Biochemist: The target is a bacterial protein with a 2Fe-2S ferredoxin-type domain, and the design is a 65-residue minibinder.

Target sequence: MPLISFKKNMPAIEVPAGTVLMTALLEAGLPVASSCDGDGVCAKCKIIIVDGKQNLSAENDTENFLREKNGLSSEVRISCQTRVQGDITIDATYW

Starting binder: SREEMIDRAVEFLAQLKEKYRRHPRRRERLRELARIYLEDNEPEYDESDEEIVERVVDRLIEMMQ

The two are predicted to dock like this:
């Protein structure tokens, strides 16, 4: 099972492969910023990928639009549009 | 233009059509999402223009038929 580790001092969580990253974090009790509640309309649910970027689903057209419109750097993913497929280490500015 | 804003909003929000096709509160939800898109992405959007939101939602619901 994929292991989600954190740059900050928080316990790692295990999730099934293919789990939506935003869902995994919310179910673990972590806050994830959102104005659209995961419908892919805002870019507020951005998460920094510290390690394991290759273990995430490819960016879809929705995420590409939001990245361009909001000037998001390459290490950031839109968590509601991203599935976890392997081990990652992540952070967020609001943790 | 107003028509171009509507076209862009519909094109972007069409990604949600399958999720909301049979949703019992789809019109209310799609209004909310349309306002978020327009506020975030359309500098000419005027929040007092309630008709633009309804036109976007009407177009989306037609696509769900």
């Amino acid at each position: 099972m994929p292991l989600i580790s954190f740059k900050k001092n928080m316990p790692a969580i295990e999730v099934p492969a293919g789990t939506v990253l935003m869902t995994a974090l919310l179910e673990a009790g972590l806050p994830v910023a959102s104005s659209c509640d995961g419908d892919g309309v805002c870019a507020k649910c951005k998460i920094i990928i510290v390690d394991g970027k290759q273990n995430l689903s490819a960016e879809n057209d929705t995420e590409n639009f939001l990245r361009e419109k909001n000037g998001l750097s390459s290490e950031v993913r839109i968590s509601c549009q991203t599935r976890v497929q392997g081990d990652i280490t992540i952070d967020a500015t609001y943790w | 233009s107003r028509e171009e804003m509507i076209d862009r909003a519909v094109e972007f929000l069409a990604q949600l059509k399958e999720k909301y096709r049979r949703h019992p509160r789809r019109r209310e939800r799609l209004r909310e999402l349309a306002r978020i898109y327009l506020e975030d992405n359309e500098p000419e959007y005027d929040e007092s223009d309630e008709e633009i939101v309804e036109r976007v939602v009407d177009r989306l619901i037609e696509m769900m038929q």

Where do they meet?

Structural biologist: Two binder helices face a target loop, Ser35 to Ala43, and a helical patch of target Thr62, Phe65, Leu66, Lys69 and Asn70. All structures and binding changes here are computed, with no measurement to confirm them. Mutations are always in the binder, and the residues they contact are the target's. Each candidate is compared with the parent, the best design so far.

Biochemist: Take arginine in place of both Glu11 and Gln15, and tyrosine in place of Asn41. Glu11 has no steady partner, Gln15 hydrogen-bonds to Gly40 and Thr62, and Asn41 rests against Phe65 and Lys69. Better, worse or a tie?

Structural biologist: Predicted better, so this becomes the parent. Tyr41, on the second helix, adds Leu66 packing and hydrogen bonds to Asn70 and the Val41 backbone. Arg15, on the first, adds a bond to the Asp39 backbone, while Arg11 stays free. Either set of new contacts could explain the gain.

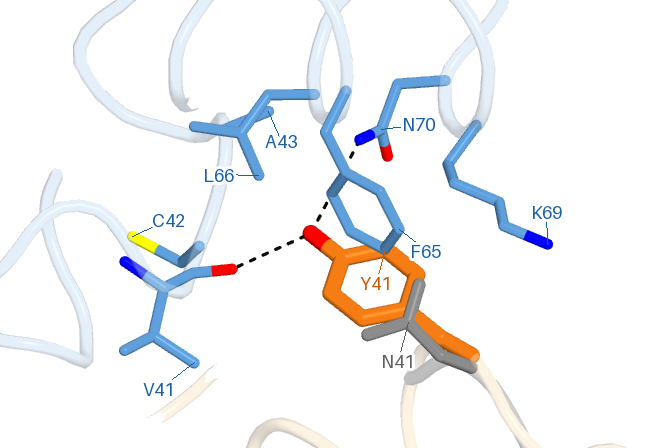
Tyrosine (orange) in place of Asn41 (gray), with target Val41, Phe65, Leu66, Lys69 and Asn70 in blue. Here and below, any dashes link polar atoms that lie close in one sampled model; only those that persist from model to model count as bonds in the text.

Biochemist: I'm thinking about tyrosine in place of Arg15, which bonds to Asp39, Gly40 and Thr62, and histidine in place of Tyr20, which bonds to Asp39. Worth it?

Structural biologist: Probably not; binding is predicted to fall sharply. No reliable pose emerges, so lost hydrogen bonding around Asp39 is only a guess.

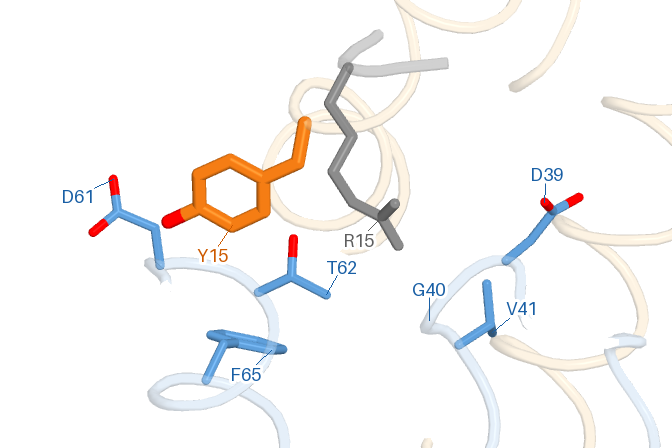
Tyrosine in place of Arg15, near target Asp39, Gly40 and Thr62.

Biochemist: Consider leucine in place of Ile36, asparagine in place of Tyr41 and glycine in place of Glu42. Ile36 covers Ser35, Cys36 and Val41, Tyr41 spans the target's loop and helix, and Glu42 lacks a partner. Would this outcompete the parent?

Structural biologist: No, it is expected to lose heavily, and its placement is uncertain. Removing the large tyrosine ring plausibly contributes.

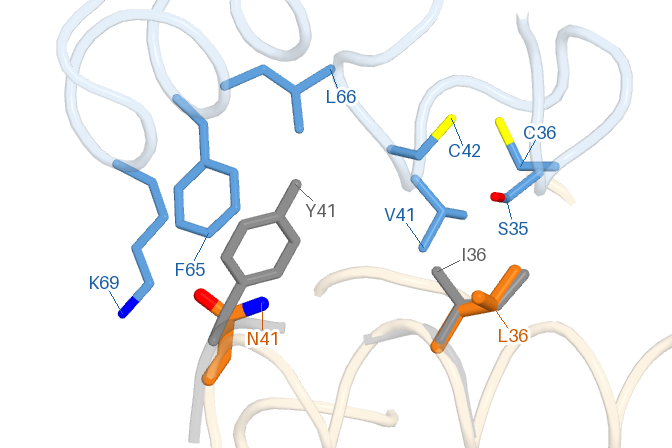
Asparagine in place of Tyr41 and leucine in place of Ile36, near target Cys36, Val41 and Phe65.

Biochemist: On the first helix, Phe12 lies against Val41 and Phe65, and Leu13 grazes Val41. Tighter or looser with aspartate in place of Phe12 and methionine in place of Leu13?

Structural biologist: Looser, as modelled. Asp12 keeps Phe65 and forms a salt bridge with Lys69, but neither new residue holds Val41, and binder Tyr41 loses Phe65 and Leu66. New polar contacts apparently cannot repay the lost hydrophobic packing.

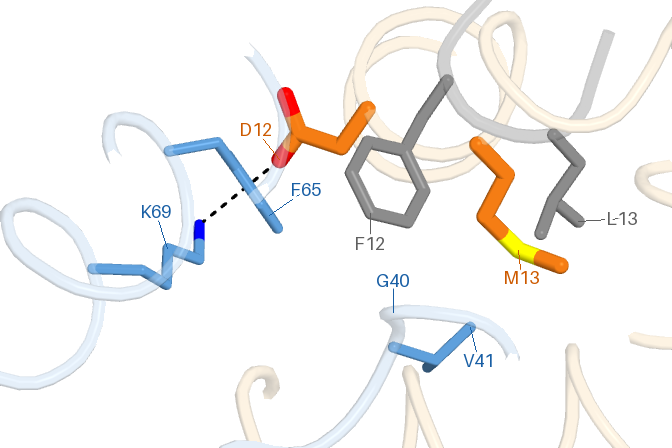
Aspartate in place of Phe12 and methionine in place of Leu13, near target Val41, Phe65 and Lys69.

Biochemist: Sort this as stronger, weaker or unchanged: tyrosine in place of Lys19, which pairs with Asp39, and glutamate in place of Ile36, which covers the target loop.

Structural biologist: Much weaker in the prediction, without a dependable pose. It probably hurts to remove a positive charge and add a negative one beside an acidic loop.

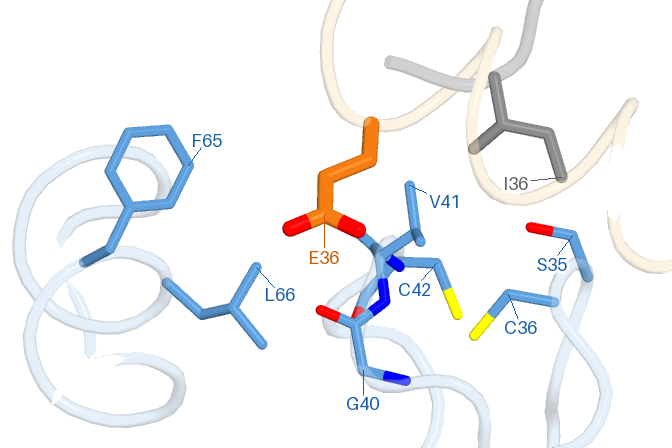
Glutamate in place of Ile36, overlaid on the parent's pose near target Ser35, Cys36 and Val41.

Biochemist: How would you tag phenylalanine in place of both Leu16 and Leu33? Both touch Asp39, and Leu33 also meets Cys36 and Val41.

Structural biologist: Predicted far worse. The arrangement is unresolved, though the rings may be too bulky against the loop.

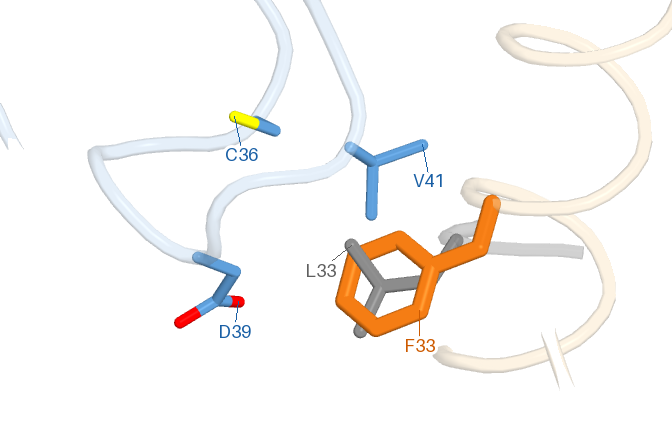
Phenylalanine in place of Leu33, near target Cys36, Asp39 and Val41.

Biochemist: Is leucine in place of Phe12 worthwhile, with tyrosine in place of Arg15? Phe12 contacts Val41 and Phe65, and Arg15 grips the loop backbone.

Structural biologist: Probably not; a large loss is predicted, with no trustworthy geometry. Both candidates carrying Tyr15 fare badly, though neither isolates it.

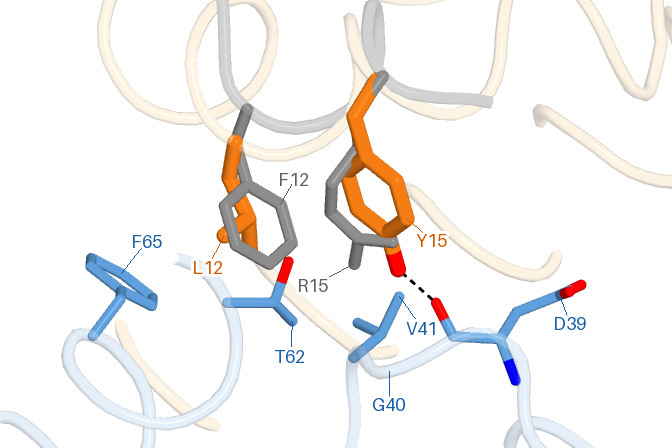
Tyrosine in place of Arg15 and leucine in place of Phe12, near target Gly40, Val41 and Phe65.

Biochemist: On the second helix, Arg29 bonds to the Cys36 backbone and pairs with Asp39, and Leu33 touches both. Would glutamate in place of Arg29 and phenylalanine in place of Leu33 beat the parent?

Structural biologist: No, it is predicted to lose badly. Charge repulsion and crowding are plausible, but there is no firm pose to show them.

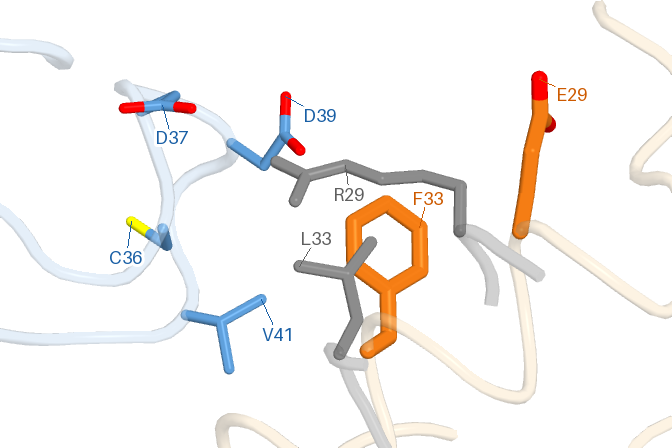
Phenylalanine in place of Leu33 and glutamate in place of Arg29, near target Cys36, Asp37 and Asp39.

Biochemist: Tighter or looser with phenylalanine in place of both Leu16 and Tyr41, and proline in place of Arg29? Leu16 and Arg29 meet Asp39, while Tyr41 bonds to Val41 and Asn70.

Structural biologist: Far looser by prediction, and the contacts are unclear. Proline may disturb the helix, and phenylalanine lacks tyrosine's hydrogen-bonding hydroxyl.

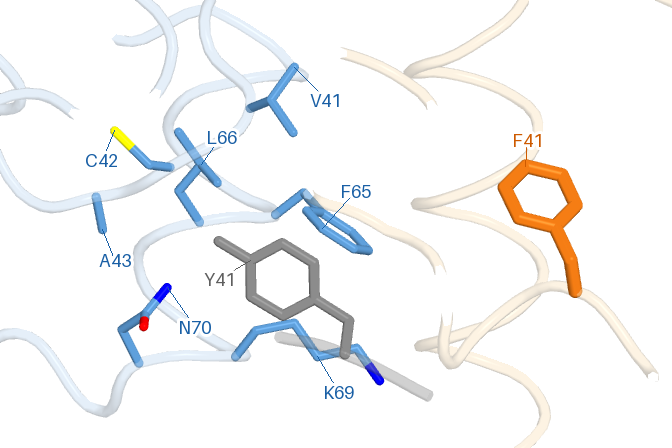
Phenylalanine in place of Tyr41, overlaid on the parent's pose near target Val41, Phe65 and Asn70.

Biochemist: Where would you sort tyrosine in place of Phe12, with lysine in place of Arg29? Phe12 sits on Val41 and Phe65, and Arg29 holds Cys36 and Asp39.

Structural biologist: As a stronger predicted binder, and the new parent. Tyr12 keeps Phe65 and bonds to the Gly40 backbone, while Lys29 pairs with Asp37. Keeping the ring and the charge while finding new polar partners may be what helps.

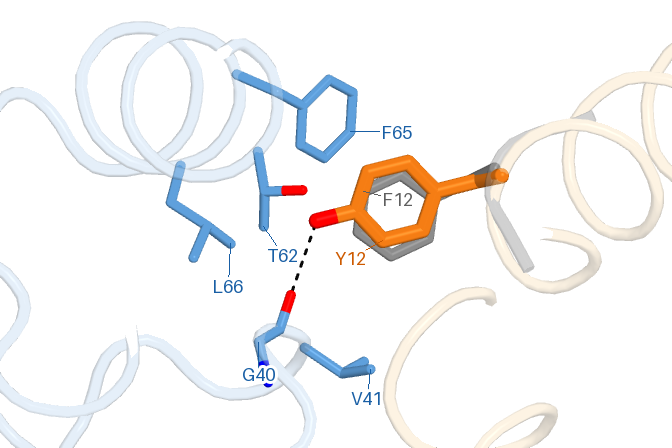
Tyrosine in place of Phe12, near target Gly40, Val41 and Phe65.

Biochemist: Now valine in place of Leu13, which brushes Val41, and asparagine in place of Arg15, which bonds to the loop backbone. Better, worse or level?

Structural biologist: Computed to be much worse, with no settled placement. Asparagine may be too short to reach that backbone.

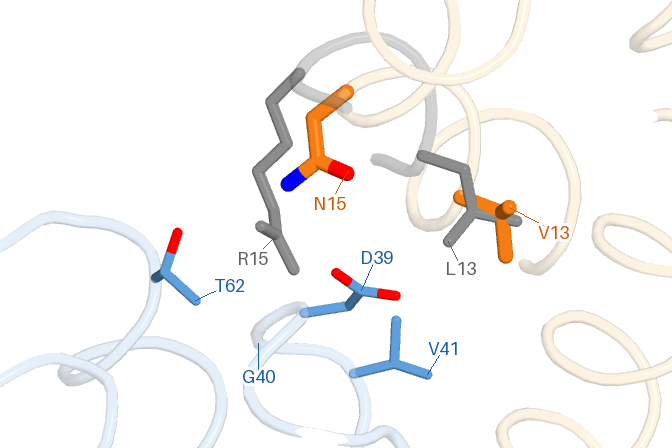
Asparagine in place of Arg15 and valine in place of Leu13, near target Asp39, Gly40 and Val41.

Biochemist: Neither His23, in a binder loop, nor Glu32, on the second helix, has a steady contact. Is aspartate in place of His23, with glutamine in place of Glu32, worth having?

Structural biologist: Probably, yes. A gain is predicted, and both carry forward. Gln32 bonds to the Ser35 backbone, and shedding a negative charge near the acidic loop may help too. Asp23 finds no partner.

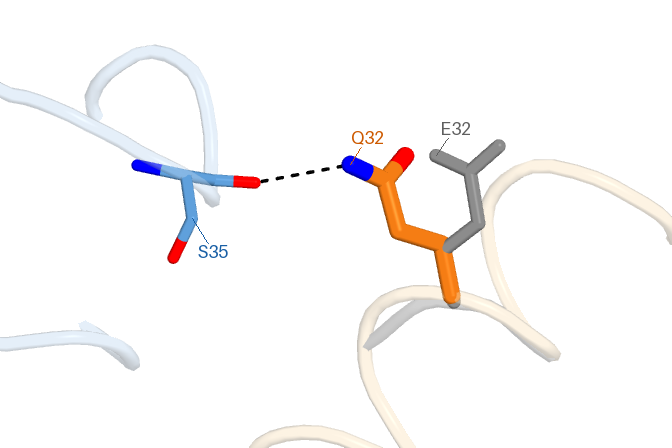
Glutamine in place of Glu32, near target Ser35.

Biochemist: Would aspartate in place of Glu4 and alanine in place of Asp40 outcompete that parent? Glu4 makes no lasting contact, and Asp40 only skims Cys42.

Structural biologist: Yes, it is expected to, and it becomes the parent. Neither new residue engages the target steadily, so the contacts don't explain the gain.

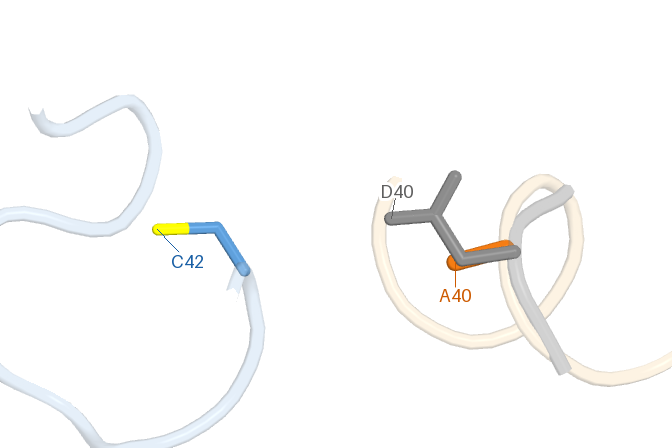
Alanine in place of Asp40, near target Cys42.

Biochemist: Take leucine in place of both Tyr12 and Ile36, and asparagine in place of Tyr20. Tyr12 meets Gly40 and Phe65, Tyr20 holds Asp39, and Ile36 now covers Ser35, Cys36, Val41 and Cys42. Tighter or looser?

Structural biologist: Much looser, as modelled. Leu12 keeps only Phe65, Asn20 loses Asp39, and Leu36 misses Val41 and Cys42. Binder Lys29 and Gln32 also lose bonds, suggesting a general loosening from the loop.

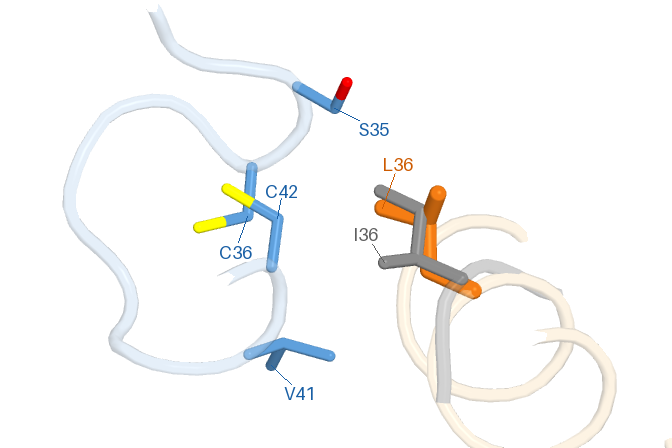
Leucine in place of Ile36, near target Ser35, Cys36, Val41 and Cys42.

Biochemist: Lys29 now holds Cys36, Asp37 and Asp39, and Tyr41 still spans loop and helix. Stronger, weaker or unchanged with arginine in place of Lys29 and asparagine in place of Tyr41?

Structural biologist: Predicted far weaker. Arg29 misses Asp37, and Asn41 retains Phe65 and Lys69 but loses Leu66 and both hydrogen bonds. Either reversion could contribute.

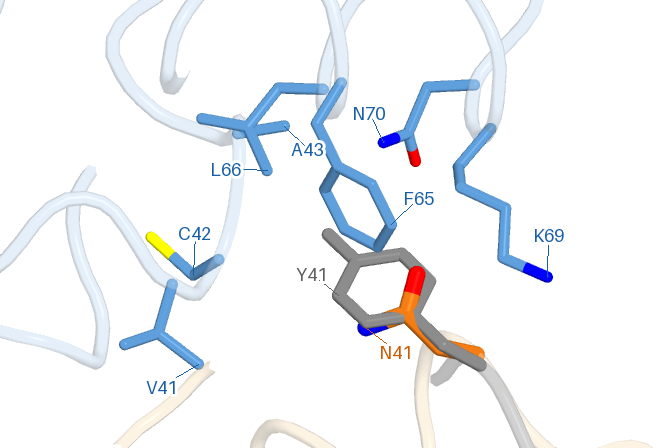
Asparagine in place of Tyr41, near target Phe65, Leu66, Lys69 and Asn70.

Biochemist: Tag methionine in place of Leu13, at the edge of Val41, with glutamine in place of Lys29, the partner of both target aspartates.

Structural biologist: Worse, by prediction. Neither new side chain holds the target, and binder Gln32 loses Ser35. The missing salt bridges seem the likeliest cause.

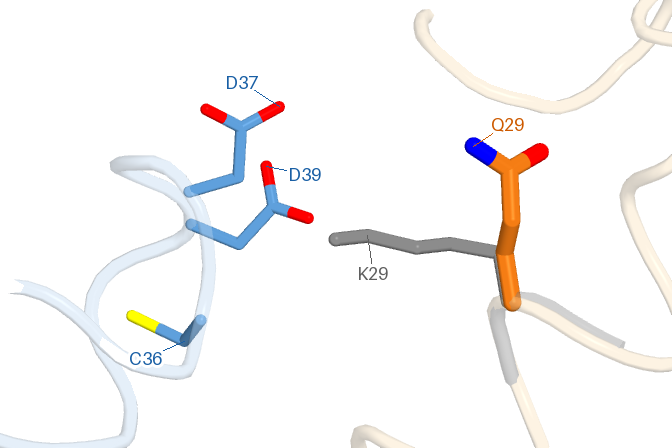
Glutamine in place of Lys29, near target Cys36, Asp37 and Asp39.

Biochemist: Could phenylalanine in place of Tyr12, arginine in place of Gln32 and asparagine in place of Tyr41 beat the parent? The old residues bond to the backbone at Gly40, Ser35 and Val41, respectively.

Structural biologist: No, it is expected to trail far behind. Arg32 gains Asp37, but binder Lys29 loses all its bonds. Phe12 drops Gly40, and Asn41 gives up Phe65, Leu66 and Asn70. Those losses seem to outweigh the new contacts.

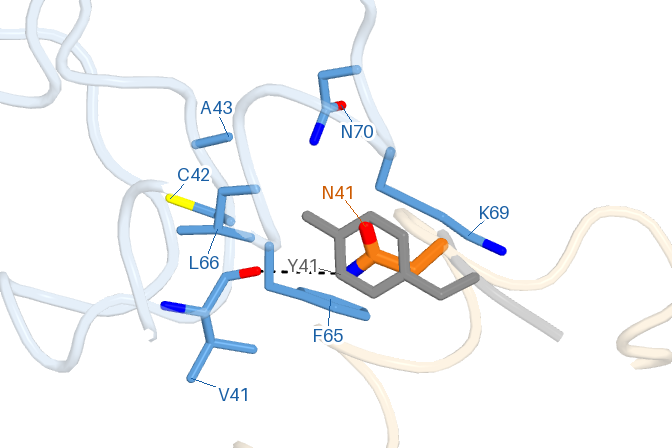
Asparagine in place of Tyr41, near target Val41, Phe65 and Lys69.

Biochemist: Tighter or looser with alanine in place of Leu16 and Lys19, both touching Asp39, and glutamate in place of Tyr41, against the helical patch?

Structural biologist: Far looser is the prediction, with no credible pose. Alanines probably cannot enclose Asp39, and glutamate seems ill suited to Phe65 and Leu66.

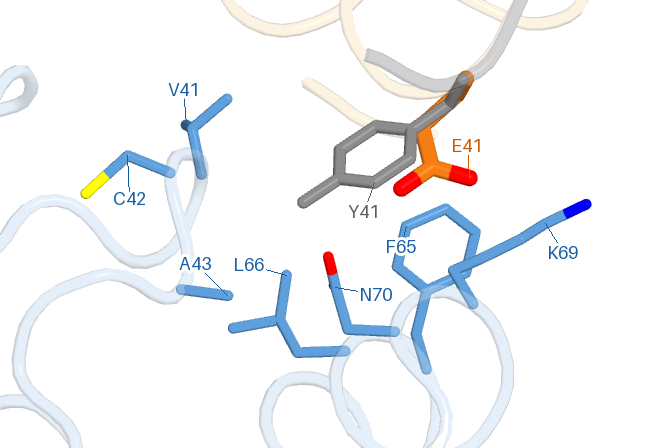
Glutamate in place of Tyr41, overlaid on the parent's pose near target Phe65, Leu66 and Lys69.

Biochemist: How would you sort isoleucine in place of Tyr12, which meets Gly40 and Phe65, with leucine in place of Ile36, which lies along the loop?

Structural biologist: Computed to be much weaker. Ile12 keeps Phe65 without the Gly40 bond, and Leu36 again misses Val41 and Cys42. Shape appears to matter beyond hydrophobicity alone.

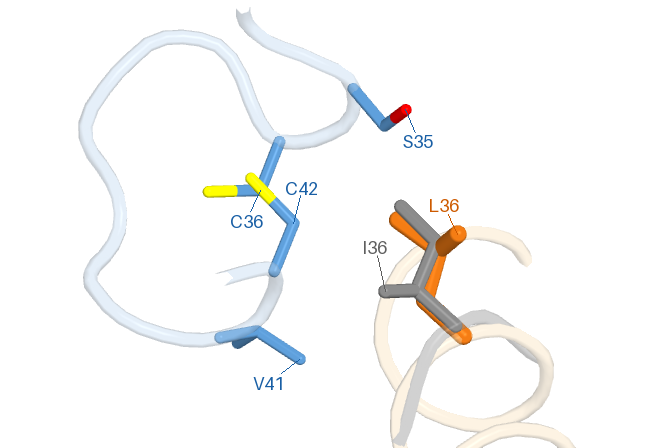
Leucine in place of Ile36, near target Ser35, Cys36, Val41 and Cys42.

Biochemist: Which design comes out best?

Structural biologist: The one carrying Asp4, Arg11, Tyr12, Arg15, Asp23, Lys29, Gln32, Ala40 and Tyr41. Its interface is confidently modelled, and it is predicted to bind far better than the start.

Final binder: SREDMIDRAVRYLARLKEKYRRDPRRREKLRQLARIYLEAYEPEYDESDEEIVERVVDRLIEMMQ

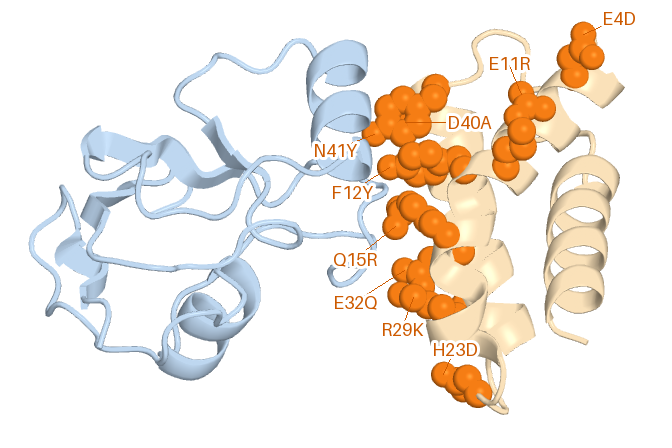
The final complex, with the target pale blue, the binder pale orange and side chains changed from the start as orange spheres.

Biochemist: So what does this target want from a binder?

Structural biologist: The predictions favor tyrosines at binder positions 12 and 41, each combining packing against target Phe65 with a hydrogen bond to the loop backbone. They favor Lys19 and Lys29 facing the target's aspartates, hydrogen bonds from Arg15, Tyr20 and Gln32, and a close aliphatic fit from Leu16, Leu33 and Ile36. They disfavor nonaromatic residues at 12 or 41, replacing Arg15, phenylalanine at 16 or 33, leucine or glutamate at 36, and losing the positive charge at 29. Because the mutations come in groups, each single-position preference remains an inference.